Changing a nanobody against a DUF3617 family protein

The target, a DUF3617 family protein from a Deltaproteobacteria bacterium: MLTTLLVLTLSAGTAFAEWTIRNDDHNSHELLKECGGKTEDWSIAGKVTKKLSIPAGATSCKITVKKTKTTCTVKDGESCTIDGSGKISKS

The starting nanobody: QVQLQESGGGLVQAGGSLRLSCAASGTSSSFGYMGWYRQAPGKERELVAGIDSDGDTEYADSVKGRFTISRDNAKNTVYLQMNSLKPEDTAVYYCAVSDKNYNYYSESSLYWGQGTQVTVSS

In silico complex, binder last:
């Protein structure tokens, strides 16, 4: 019985997961960022794009806009956008 | 407390490049966030770019793709490479830092440099 061990040849070239958030609103927003069970207070200025790493040990991050209570969950390579009414969604 | 020394400003033709530097010293704690803001006459100060100690970045959409922020943690120095400059980039550029790790900031919690003038002529 041949059990082929899948050798993951993950030479991870750009080794870490990244995601982006864009605020299309002119106003800044207070956020909660939850990655891997850890929650942090966070913020984003109006008309700004942030590029962030997903922390080691996590596969996704969940972003909540405090004012509107809307959320966006992102994995590697995914993006969120806050619209002009302060609502966040996956873009 | 925290002392910030900006350099690299000046006059440049549209389409040109400048590199701003800001060295931070005198702190009793490590810097979590370093960034650049700018203020043109008659306008509110606005974020240009920021970088945290993990290398996570932020850019104003008006400069994304043209400006690049970087930092040298050993020197407590942040840099702004400014390419493809336009007359609307004319402003006083301020270095800003926080002694907290980057997860939250407001302008009231930042330490500010004296500013360096950038003027882009057409």
């Amino acid at each position: 019985m041949l059990t082929t061990l899948l050798v993951l040849t993950l030479s991870a070239g750009t080794a870490f997961a990244e995601w982006t958030i864009r605020n299309d609103d002119h106003n800044s927003h207070e956020l909660l960022k939850e990655c891997g069970g850890k929650t942090e207070d966070w913020s984003i200025a109006g008309k700004v794009t942030k590029k962030l790493s997903i922390p080691a040990g996590a596969t996704s991050c969940k972003i909540t806009v405090k004012k509107t209570k809307t959320t966006c969950t992102v994995k590697d390579g995914e993006s969120c956008t806050i619209d002009g009414s302060g609502k966040i969604s996956k873009s | 407390q925290v002392q910030l020394q900006e350099s690299g400003g000046g006059l440049v033709q549209a389409g040109g490049s400048l590199r701003l530097s800001c060295a931070a010293s005198g702190t009793s704690s490590s810097f979590g966030y370093m960034g650049w803001y700018r203020q043109a006459p008659g306008k509110e100060r606005e974020l240009v770019a920021g970088i945290d100690s993990d290398g996570d970045t932020e850019y104003a959409d008006s400069v994304k793709g043209r400006f690049t922020i970087s930092r040298d943690n050993a020197k407590n120095t942040v840099y702004l490479q400014m390419n493809s400059l336009k007359p609307e980039d004319t402003a006083v550029y301020y270095c800003a830092v926080s002694d907290k790790n980057y997860n939250y900031y407001s302008e009231s919690s930042l330490y500010w440099g004296q500013g360096t003038q950038v003027t882009v002529s057409s």

The site is mostly beta strand, centred on target Lys47 to Ser53. Binder Thr57, Tyr59 and Asp61, in and just after CDR2, pair backbone to backbone with target Lys51, Thr49 and Lys47, while CDR3 reaches target Glu40. Numbering is sequential along each chain, not an antibody scheme.

All structures and outcomes here are computed predictions, not measurements. Each variant alters the baseline, meaning the best binder so far, and is compared with it.

E58V replaces a CDR2 glutamate that lies against target Lys50 and forms a salt bridge with it. The modelled interface deteriorates sharply, and no reliable binding pose emerges. Valine is short and uncharged, so losing the charge pair is the likely cause.

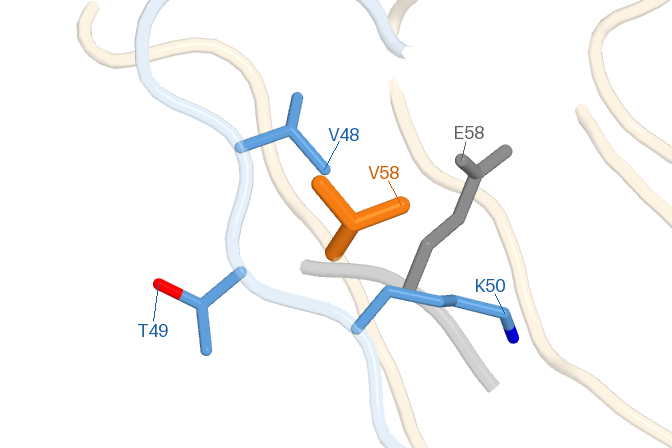
E58V beside target Val48, Thr49 and Lys50, with the old side chain gray, the new one orange and the target blue. The close-ups each come from a single predicted structure, whose polar contacts are dashed; the text follows the consensus of the predictions, so the two can differ.

T57H, E58N, Y59L and N103R alter binder residues that contact target Lys51, Lys50, Thr49 and Glu40, respectively. The predicted interface is far poorer, with the binder's placement uncertain. Asparagine cannot keep the salt bridge, though any of the four changes could contribute.

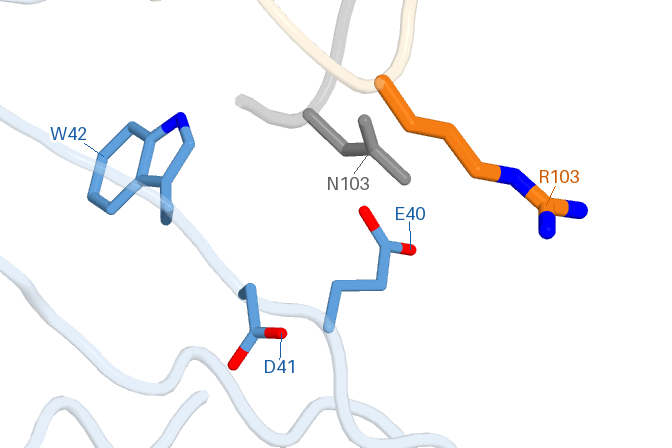
N103R near target Glu40, Asp41 and Trp42, with the variant laid onto the earlier pose.

D56Y, T57W, E58L and Y102E come together. Binder Asp56 rests on target Leu52 and hydrogen bonds to Ser53, positions 57 and 58 hold the target's Lys51 and Lys50, and binder Tyr102 grazes target Trp42 and Lys50. A large deterioration follows in the model, leaving no trustworthy pose. Trading two interface carboxylates for hydrophobic groups probably suits this polar strand badly.

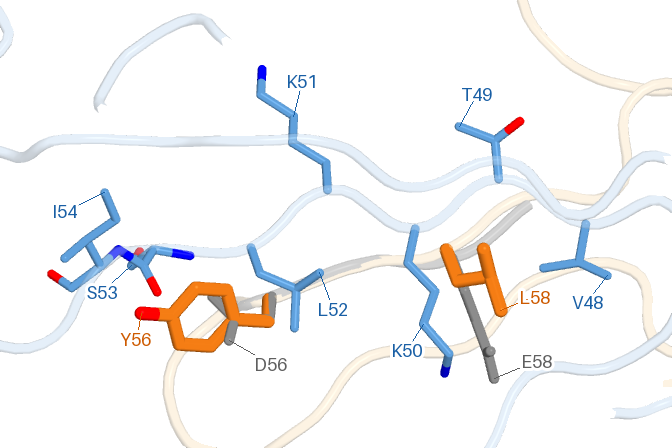
D56Y and E58L along target Val48 to Ile54, overlaid on the earlier pose.

S29D puts a charge on a CDR1 position with no lasting target contact. The modelled interface deteriorates. The aspartate finds no partner either, so the contacts do not explain this result.

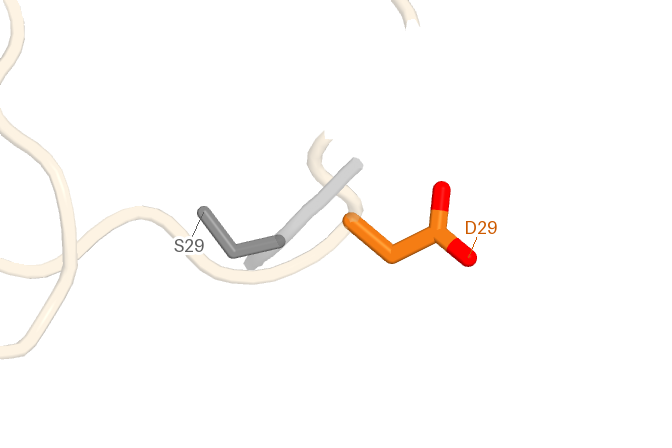
S29D, with no target residue near enough to draw.

T57S, N103G, Y104D and Y105R involve the threonine paired with target Lys51, the asparagine on target Glu40, and two CDR3 tyrosines without stable contacts. The prediction falls below the baseline. Binder Ser57 keeps the backbone bond, but Gly103 loses the contact with target Glu40, and binder Arg105 only brushes target Ser43. Lost packing and a looser loop may both matter.

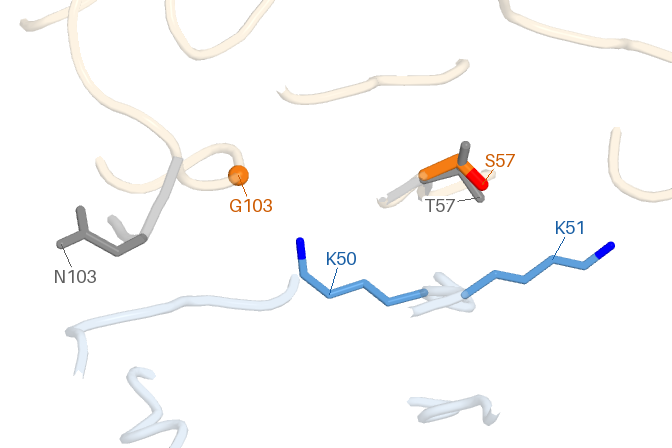
N103G and T57S with target Lys50 and Lys51, the old binder laid onto the new pose.

Y104P changes a CDR3 tyrosine that has no steady hold on the target. The modelled interface improves, and this becomes the baseline. The proline makes no regular contact itself, but binder Tyr105 now settles against target Ser43, Ile44 and Ala45. Proline restricts the backbone, so it plausibly favors a loop shape that brings its neighbours to the target.

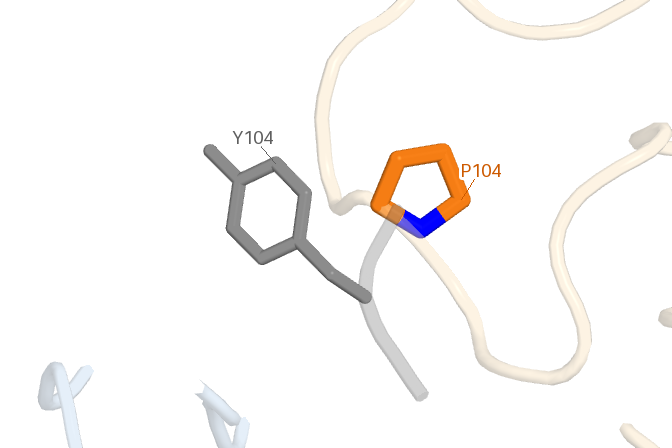
Y104P, with the old binder laid onto the new pose and no target residue close enough to show.

Y59D replaces the tyrosine whose backbone pairs with target Thr49. Here the computed interface deteriorates. That bond survives, and binder Asn103 gains a backbone hydrogen bond to target Ser43. However, binder Asp61 and Lys64 lose their packing against target Val48 and Thr49, and binder Tyr105 loses a hydrogen bond to target Lys50. The ring may help position the surrounding residues.

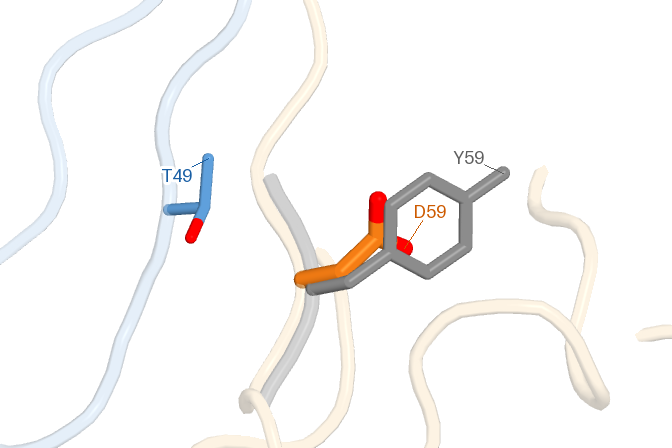
Y59D beside target Thr49.

S29D, S53I, D56N and P104Y alter three positions without steady contacts, plus the aspartate on target Leu52 and Ser53. The result is a much weaker modelled interface. Binder Asn56 still bonds to the backbone of target Ser53, but no longer to its side chain. The restored Tyr104 lies on target Asp41 and Trp42, while binder Tyr105 loses its packing, consistent with the proline having shaped the loop. The blame cannot be assigned to one change.

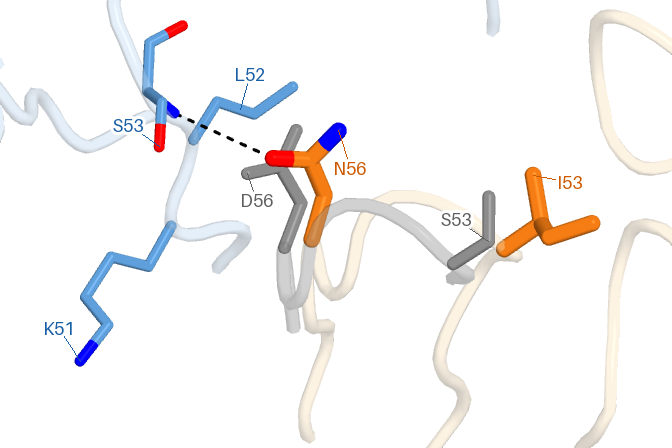
D56N and S53I with target Lys51, Leu52 and Ser53.

E58Y puts an aromatic ring in place of the glutamate paired with target Lys50. The modelled interface deteriorates severely, and the binder has no dependable position. Apparently a large neutral side chain substitutes for the charge no better than a small one.

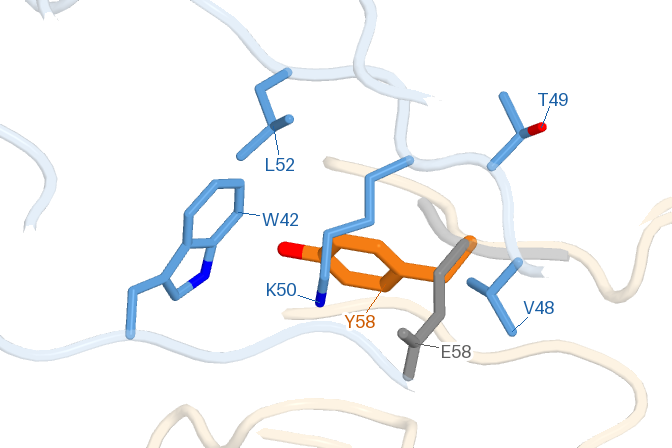
E58Y among target Trp42, Val48, Thr49, Lys50 and Leu52, overlaid on the earlier pose.

T57E and E58Q change the backbone partner of target Lys51 and the salt bridge partner of target Lys50. The prediction is far worse, with no convincing pose. Glutamine keeps roughly glutamate's shape, which suggests that the charge matters and that an acid one position away cannot stand in.

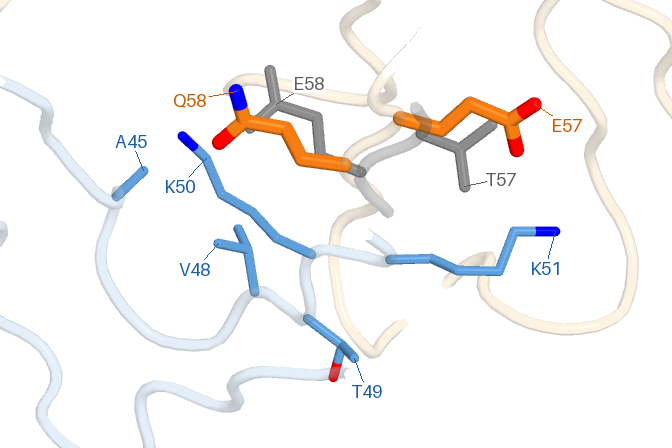
E58Q and T57E near target Ala45 and Val48 to Lys51.

E58I and Y105G replace the same glutamate and a tyrosine that covers target Ser43 to Ala45, hydrogen bonding to the target's Ala45 backbone and Lys50. The computed interface deteriorates greatly, and the docking is unresolved. Target Lys50 loses both side chains as partners, a likely cause.

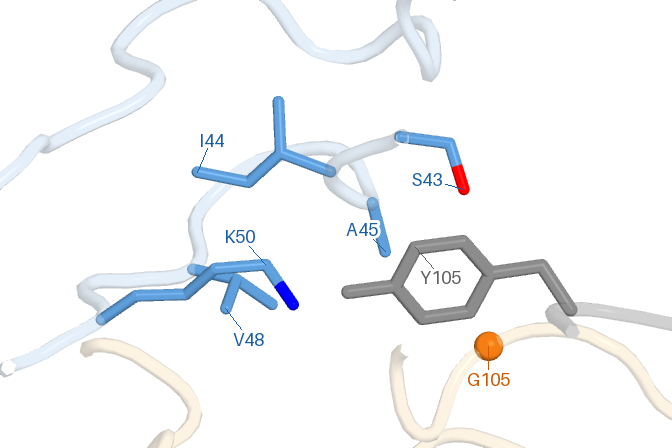
Y105G by target Ser43 to Ala45, Val48 and Lys50, overlaid on the earlier pose.

S30P, E58S, Y105D and E107P alter those two partners of target Lys50 and two positions without regular contacts. This variant falls far short of the baseline in the model. Binder Ser58 does hydrogen bond to target Lys50, while binder Asp105 only skims target Ser43 and Ala45. A neutral hydrogen bond seems a poor replacement for the salt bridge, although the other changes confound the comparison.

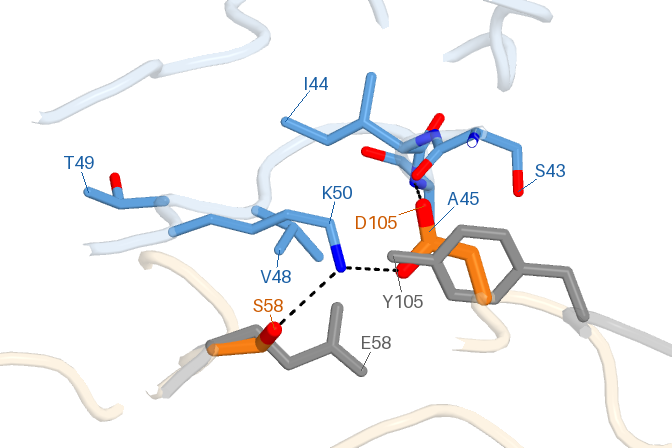
Y105D and E58S with target Ser43 to Ala45 and Val48 to Lys50.

D56H replaces the aspartate that touches target Leu52 and bonds to both backbone and side chain of target Ser53. The modelled interface deteriorates steeply, leaving no reliable pose. A bulkier, mostly neutral ring probably cannot reproduce the compact carboxylate's hydrogen bonds.

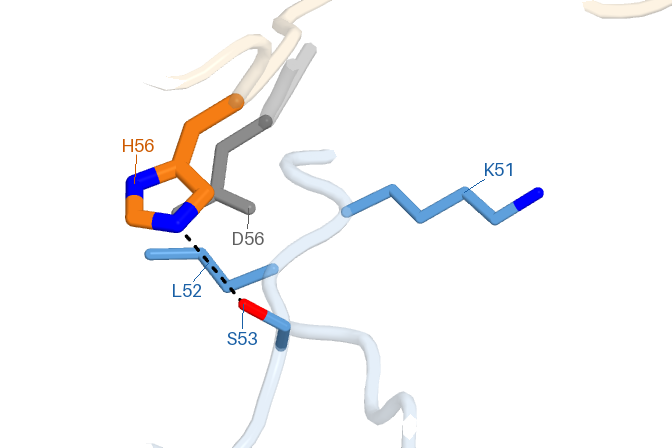
D56H beside target Lys51, Leu52 and Ser53.

D56E, E58N, Y59W and Y102F change the partners of target Ser53, Lys50 and Thr49, along with a CDR3 tyrosine now without steady contact. The predicted interface is much poorer and its geometry uncertain. The missing salt bridge could be enough, so this says little about glutamate at binder position 56.

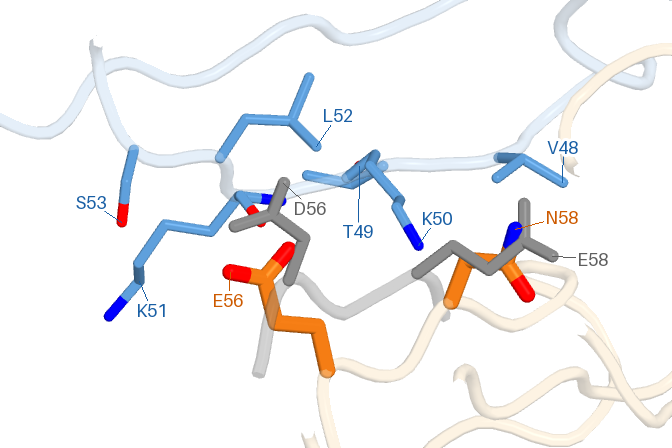
D56E and E58N along target Val48 to Ser53.

T57W and S106A replace a threonine that meets target Lys51 only through its backbone and a CDR3 serine with no stable contact. The modelled interface improves, and both changes join Y104P in the baseline. Binder Trp57 keeps the backbone bond and spreads across target Thr49, Lys50 and Lys51, while binder Asp56 gains a salt bridge to target Lys51.

An indole suits the long hydrocarbon stems of lysines, making it the likelier contributor, though the noncontacting binder Ala106 is not tested separately. T57W also appears in the earlier variant with D56Y and E58L, so it seemingly cannot make up for losing the flanking acids.

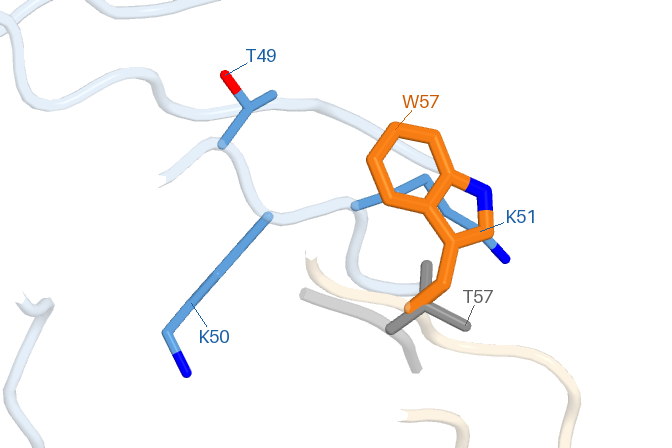
T57W with target Thr49, Lys50 and Lys51.

D56P, W57F, E58V and Y105T alter the three residues gripping target Thr49 to Ser53 and the tyrosine now resting on target Ser43 alone. The model shows a large deterioration, with no credible pose. Both salt bridging acids are gone, and proline may also distort the paired strand.

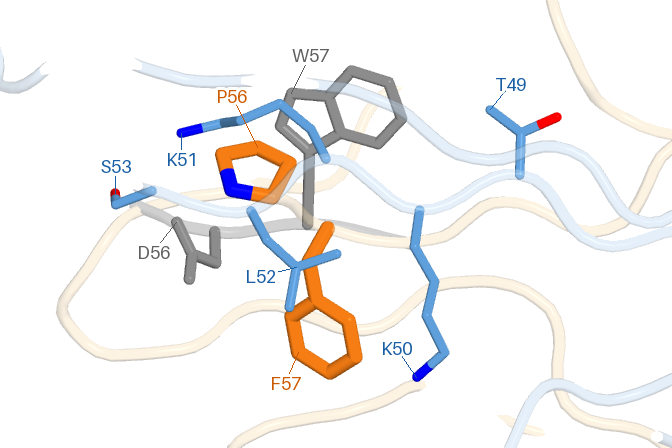
W57F and D56P along target Thr49 to Ser53, overlaid on the earlier pose.

S30G, G32P, Y105S and S108G span CDR1 and CDR3, and of the old residues only the tyrosine has a steady contact, with target Ser43. The computed interface improves, and all four changes are kept. Binder Ser105 hardly reaches target Ser43 and the other three make no lasting contact, but binder Asn103 now lies against target Trp42 and hydrogen bonds to target Lys50. CDR3 may be settling differently, though no single change can take the credit.

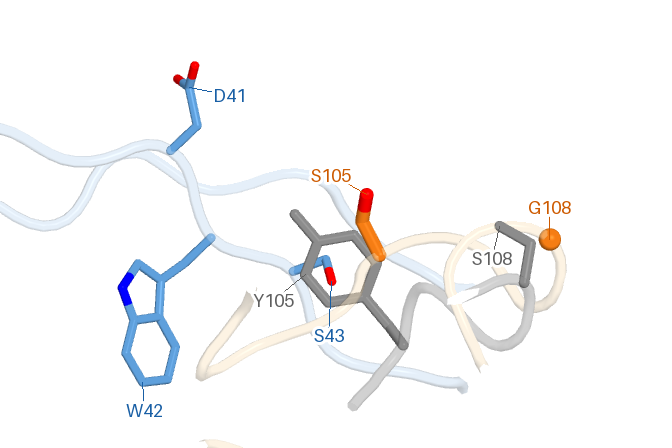
Y105S and S108G near target Asp41, Trp42 and Ser43.

The best design overall carries S30G, G32P, T57W, Y104P, Y105S, S106A and S108G, and its confidently predicted interface is far better than the starting one: QVQLQESGGGLVQAGGSLRLSCAASGTSSGFPYMGWYRQAPGKERELVAGIDSDGDWEYADSVKGRFTISRDNAKNTVYLQMNSLKPEDTAVYYCAVSDKNYNPSAEGSLYWGQGTQVTVSS

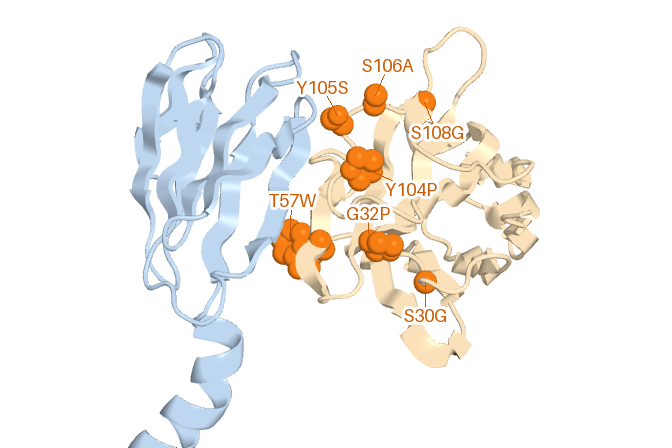
The whole final complex, with the target pale blue, the binder pale orange and side chains that differ from the start as orange spheres.

The predictions favor a binder that pairs its backbone with the target strand through positions 57, 59 and 61 and answers the target's lysines with acids. That means binder Glu58 for target Lys50, and binder Asp56 for target Lys51 and Ser53. Between them, tryptophan appears to suit position 57, and tyrosine is preferred to aspartate at 59. Binder framework residues Leu47 and Lys64 add packing against target Val48 and Thr49, though neither is varied.

In CDR3, the predictions seem to favor loop shape over bulk, with proline at 104, an asparagine at 103 that can reach target Trp42 and Lys50, and no strict need for a ring at 105. They disfavor aspartate at 29, histidine at 56 and, most consistently, any neutral replacement tried for the binder's Glu58.